The target is the polymerase beta domain protein region protein from bacteria.

Target sequence: MNDLDKIILINIIKEQLPNAKICLFGSRARNDNKPKSDIDLAIDIGQKIESQTMSKIKENIEECIIPFTVDIVDINNVQNDFKIQILKDCMVWKI

Starting binder sequence: QDEEEVETIVRIILRAEAYLAYLDRELARLRREGGGSRGERRAIRRLNRQMRQLMAALRQLKAKLQDDEEFRRLYAEMRKKRKKKKKKQ

All structures here are computer models, and every effect on binding is predicted from them rather than measured.

The first design carries R49L and L58F, both in the binder's second helix. R49 only grazes target N60, while L58 rests against target L4. The pair likely disfavors complex formation strongly, and no reliable binding arrangement emerges. The aromatic ring may be too bulky beside target L4, though the lost charge at position 49 could also matter. The starting binder remains the parent sequence.

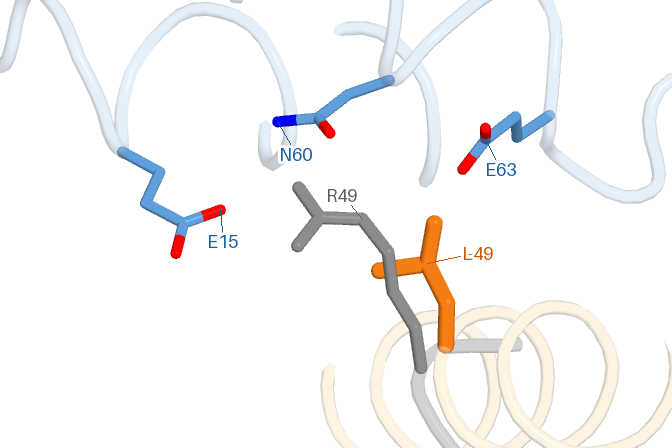
R49L near target E15, N60 and E63, with the old side chain in gray, the new one in orange and target residues in blue. Here and below, any dashes link polar atoms that lie close in one sampled model; the text goes by what most predictions agree on, which may be fewer bonds.

L58M and K64E alter two residues of the second helix that lie against target L4 and I95, respectively. Under these substitutions, predicted binding is much worse, and the binder's position becomes uncertain. Methionine is more flexible than leucine, while glutamate reverses lysine's charge and shortens the hydrocarbon stem available to target I95. Either could be costly, and neither is kept.

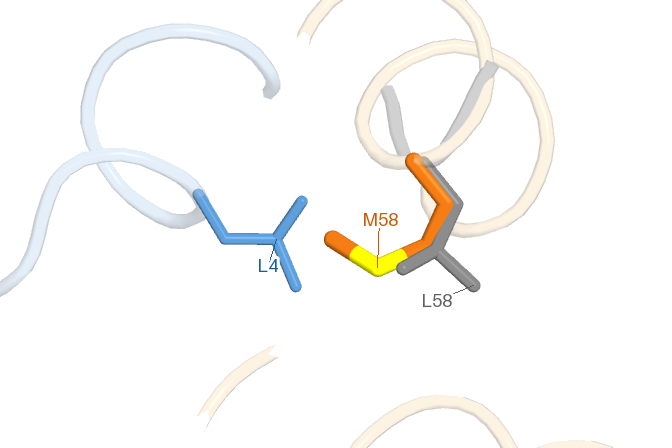
L58M beside target L4, with the variant overlaid on the parent's pose.

Q50M replaces a residue that hydrogen-bonds to the backbone of target E63 and touches target I65. It comes with A56H, at the margin of target N11. Carrying both, the binder is expected to attach far less firmly, and the model cannot place it with confidence. Methionine lacks glutamine's hydrogen-bonding amide, and histidine needs much more room than alanine, but the two effects cannot be separated.

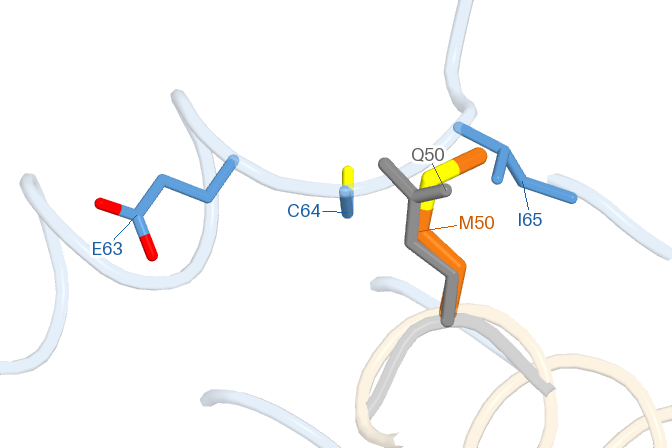
Q50M with target E63, C64 and I65, overlaid on the parent's pose.

The next design joins Y19R, in the first helix, to Q60N, in the second. Y19 brushes target I65, and Q60 both lies along target I7 and hydrogen-bonds to target N11. The combination likely disfavors the complex heavily, leaving no dependable arrangement. Asparagine keeps the amide but is one carbon shorter and may fall short of target N11, while arginine brings a charge near a nonpolar side chain.

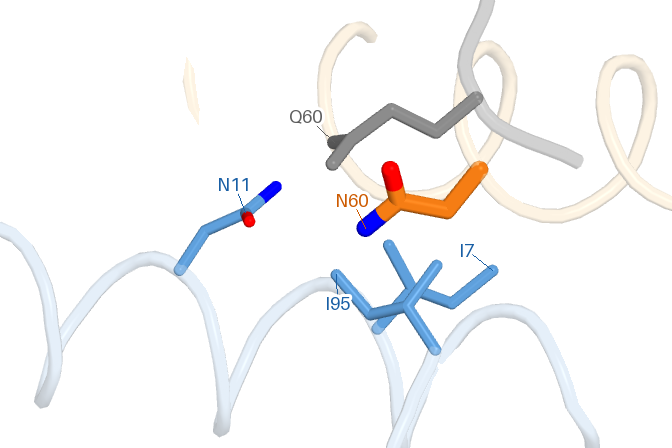
Q60N with target I7, N11 and I95, overlaid on the parent's pose.

Q60D changes the same contact with target I7 and N11, this time alongside I9V, where the first helix just reaches target D3. Computed binding is much worse, with no trustworthy placement. Both side chains become shorter, and aspartate also gives up the amide's hydrogen-bond donor, so lost reach is a plausible cause. The parent sequence is still the starting binder.

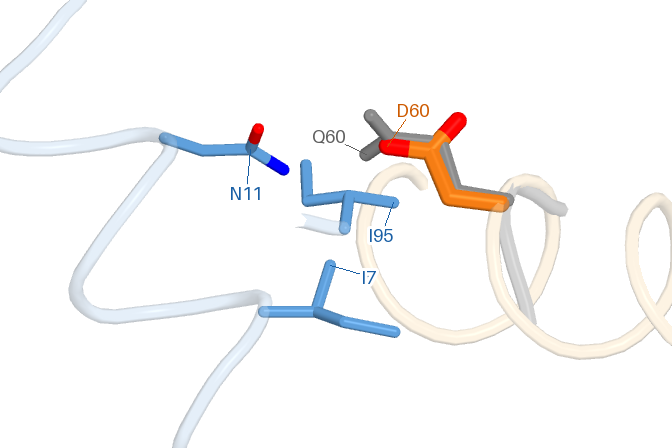
Q60D with target I7, N11 and I95, overlaid on the parent's pose.

I9L and R15E both fall in the first helix, where I9 skims target D3 and R15 has no lasting contact. With these substitutions, the binder is predicted to attach more firmly. L9 now packs against target D3, while E15 makes no steady contact. Leucine branches farther from the backbone than isoleucine, which may improve its reach, and it generally suits a helix better. An indirect effect of the charge reversal is also possible. This design becomes the parent sequence.

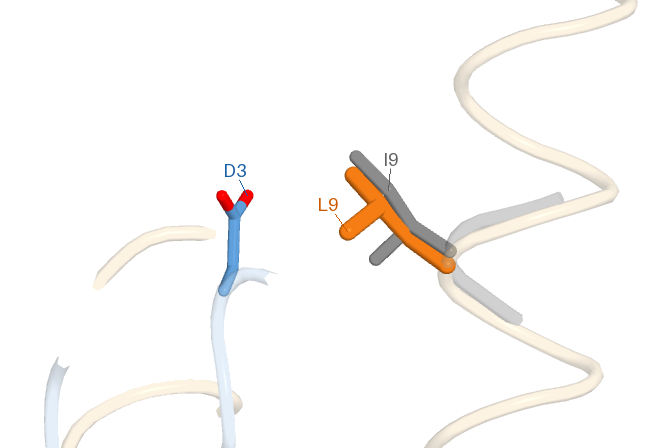
I9L beside target D3.

T8R and I13R put arginines at two positions in the first helix that have no persistent contact with the target. They likely disfavor complex formation by a wide margin, and no credible arrangement is found. The parent's contacts do not explain this, though two long, charged side chains might disturb the binder's own packing. Both are dropped.

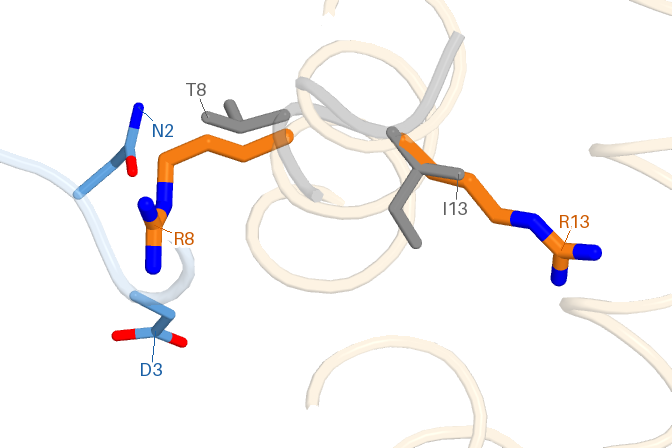
T8R and I13R near target N2 and D3, overlaid on the parent's pose.

Q50N shortens the residue that meets the backbone of target E63 and the side chain of target I65, while L58I reshapes the one against target L4. Under this pair, predicted binding is better. N50 keeps the contact with target I65 but loses the hydrogen bond, and I58 still meets target L4. Nearby, binder L61 gains target D3 and binder A57 loses target L4. The helix may settle into a better fit, though neither substitution can be credited alone. The new parent sequence carries both, along with I9L and R15E.

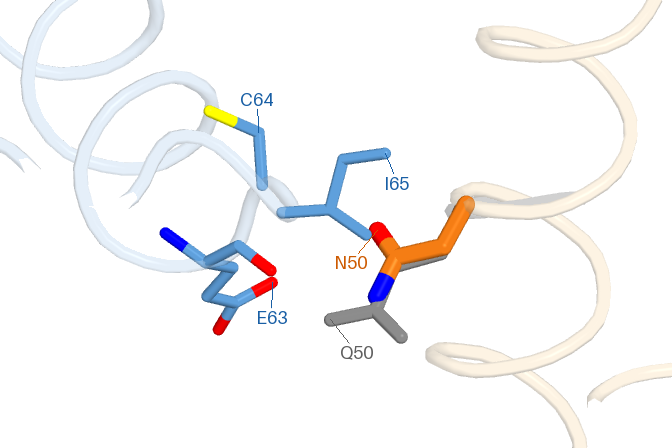
Q50N with target E63, C64 and I65.

R11Q changes a residue in the first helix with no steady contact, and A57V enlarges one that sits against target I7 and I8. The resulting binder is expected to attach far less firmly, and its placement is unreliable. Alanine may let the helices approach closely, in which case branched valine would hold them apart, although R11Q could contribute.

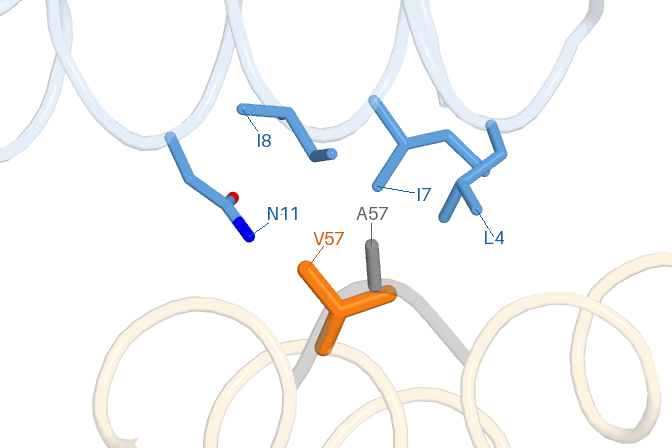
A57V with target L4, I7, I8 and N11.

N50Q restores glutamine beside target I65. It is paired with Q60L, where the parent's glutamine touches target I7 and I95 and hydrogen-bonds to target N11. Together they likely disfavor the complex strongly. Q50 regains its hydrogen bond to the backbone of target E63, but binder R46 loses its own bond there. L60 keeps both nonpolar contacts but cannot bond to target N11. One polar contact is thus gained and two are lost, which may account for the decline.

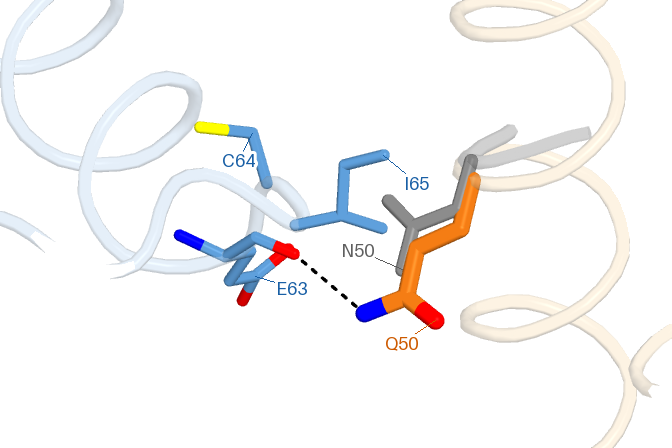
N50Q with target E63, C64 and I65.

A56S and A57V change neighboring alanines, the first at the edge of target N11 and the second against target I7 and I8. Modelled binding is much worse. S56 grazes target N11 and E15, and V57 adds a contact with target N11. Elsewhere, binder I12 trades target N2 for D3 and I7, and binder A16 gains target L4. Binder I58 loses target L4, and binder Q60 loses target I7. The added bulk appears to shift the helices, and the new contacts seem not to repay those lost.

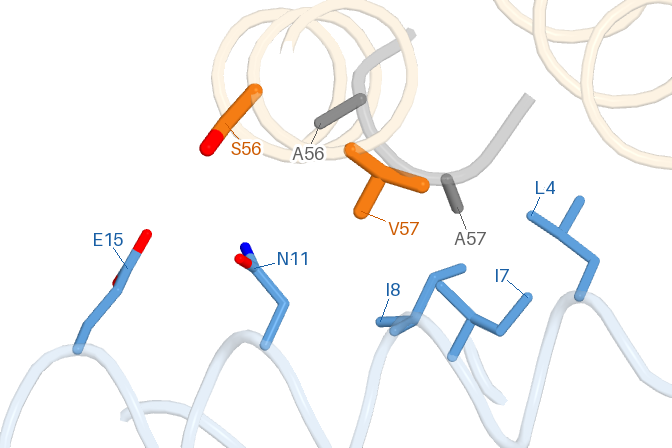
A57V and A56S with target L4, I7, I8, N11 and E15.

I12V trims a residue in the first helix that packs against target N2 and L4, and G39A alters one in the second with no regular contact. Carrying these, the binder is predicted to attach with about equal firmness. V12 keeps both contacts and A39 makes none, suggesting that the removed carbon matters little. With no clear gain, the parent sequence stands.

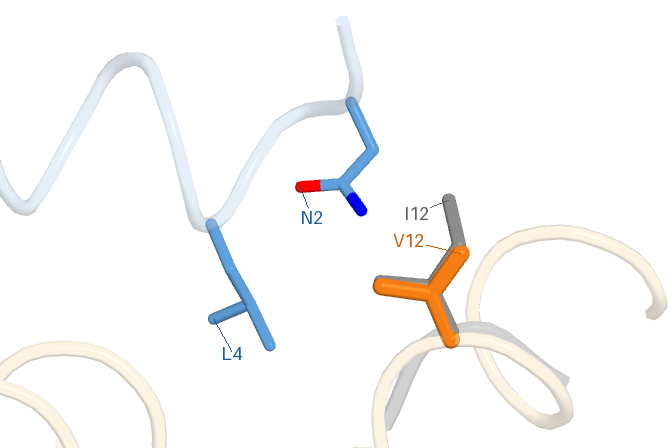
I12V with target N2 and L4.

R46E reverses the charge of a residue that lies against target E63 and hydrogen-bonds to its backbone. A57I accompanies it, opposite target I7 and I8. The pair likely disfavors complex formation severely, and the model settles on no convincing arrangement. Glutamate could repel target E63, and isoleucine could crowd the site where both valine designs also fare poorly.

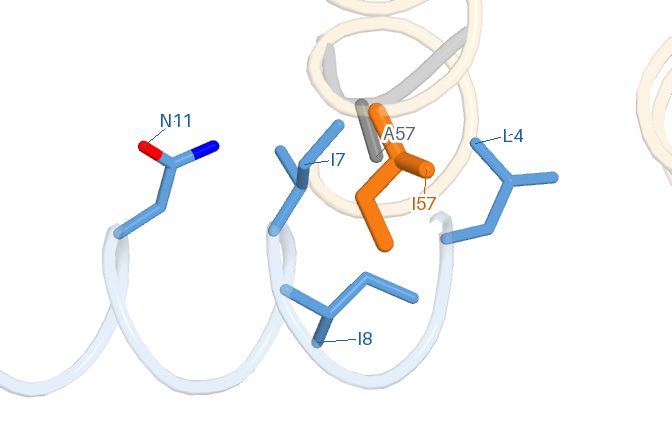
A57I with target L4, I7, I8 and N11, overlaid on the parent's pose.

I12V returns at the contact with target N2 and L4, now with L61Y, which replaces a leucine nestled among target D3, L4 and I7. Predicted binding is far worse, and the binder's location is in doubt. Since I12V is tolerated alongside G39A, tyrosine is the likelier cause, its broad ring perhaps ill matched to the space leucine fills.

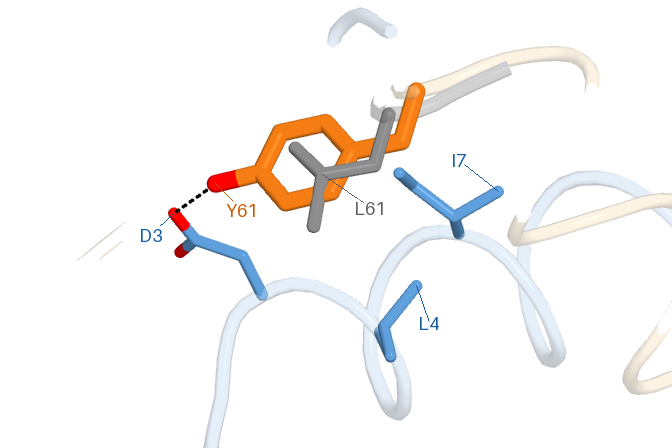
L61Y with target D3, L4 and I7.

R49I replaces an arginine that forms a salt bridge with target E63 in the current parent. Q60V replaces the glutamine spanning target I7, N11 and I95. With both, the binder is expected to attach much less firmly. I49 only brushes target E63, and V60 keeps the two isoleucine contacts without the hydrogen bond. Binder A57 regains target L4, while binder L61 loses target D3. Nonpolar contact apparently does not compensate for the two lost polar links.

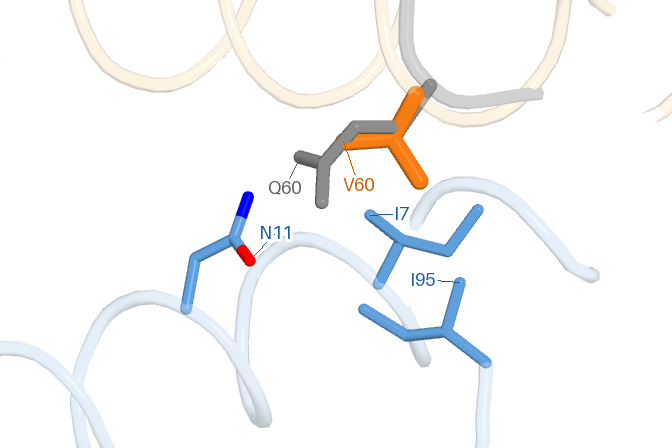
Q60V with target I7, N11 and I95.

A16I enlarges a residue of the first helix that barely reaches target L4, and Q53H changes one in the second that packs against target I12. These substitutions likely disfavor the complex greatly, yielding no reliable placement. Isoleucine may overfill the gap by target L4, or histidine's rigid ring may fit less well than flexible glutamine.

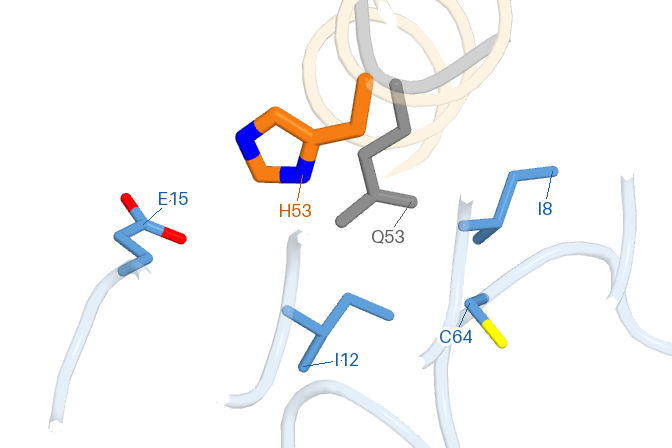
Q53H with target I8, I12, E15 and C64, overlaid on the parent's pose.

A56G removes the methyl group near target N11, and L61M changes the contact with target D3, L4 and I7. Computed binding is much worse, and the arrangement is uncertain. Glycine tends to loosen a helix and methionine lacks leucine's branched shape, so either may weaken the fit.

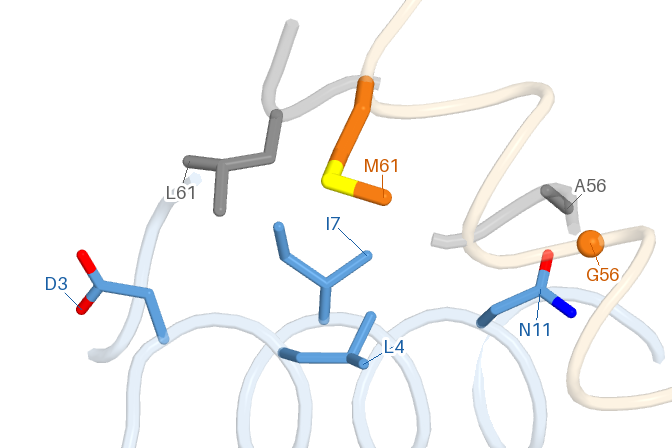
L61M and A56G with target D3, L4, I7 and N11.

I58A shrinks the residue against target L4, while K64Y puts a ring where lysine lies along target I95. Carrying them, the binder is predicted to attach far less firmly, with no dependable position on the target. Alanine may leave a gap beside target L4, and tyrosine may not reproduce the fit of lysine's flexible stem. Neither is kept.

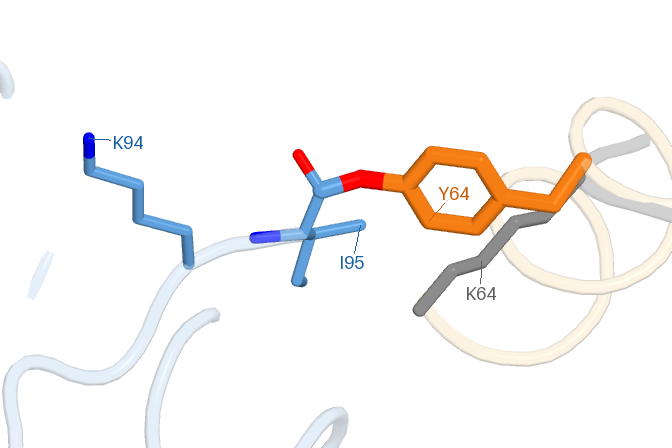
K64Y with target K94 and I95.

The best design overall carries I9L, R15E, Q50N and L58I. It is predicted to bind better than the starting binder, and its interface is modelled with confidence.

Final binder sequence: QDEEEVETLVRIILEAEAYLAYLDRELARLRREGGGSRGERRAIRRLNRNMRQLMAAIRQLKAKLQDDEEFRRLYAEMRKKRKKKKKKQ

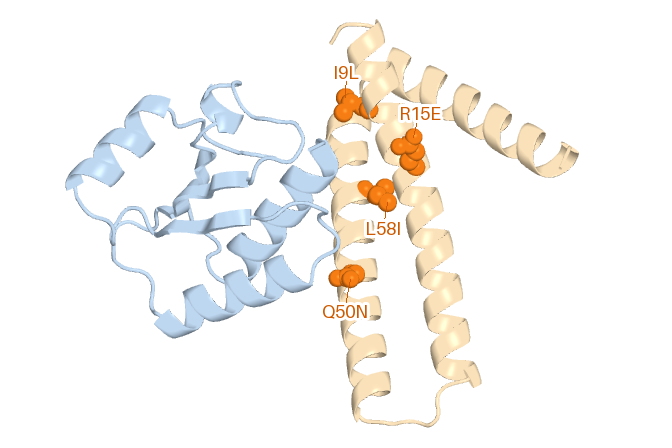
The final complex, with the target in pale blue, the binder in pale orange and the side chains that differ from the start as orange spheres.

The predictions favor closely fitted aliphatic side chains against the target helix bearing D3, L4, I7 and I8. On the binder, that means leucine at 9, isoleucine or valine at 12, a small alanine at 57, isoleucine at 58 and leucine at 61. Binder Y19, N50 and L54 cover target I65, binder Q53 meets target I12, and binder K64 lies along target I95. Polar links are favored at either side of this packing. Glutamine at binder position 60 bonds to target N11 while touching target I7 and I95, and arginines at binder positions 46 and 49 engage the backbone and charge of target E63.

Because the substitutions come in pairs, individual preferences remain inferences. On the binder, the predictions argue against enlarging position 57, placing aromatic rings or methionine at 58 or 61, shrinking 58 to alanine, and shortening Q60 or making it nonpolar. They also discourage replacing A56, K64 or the arginines near target E63.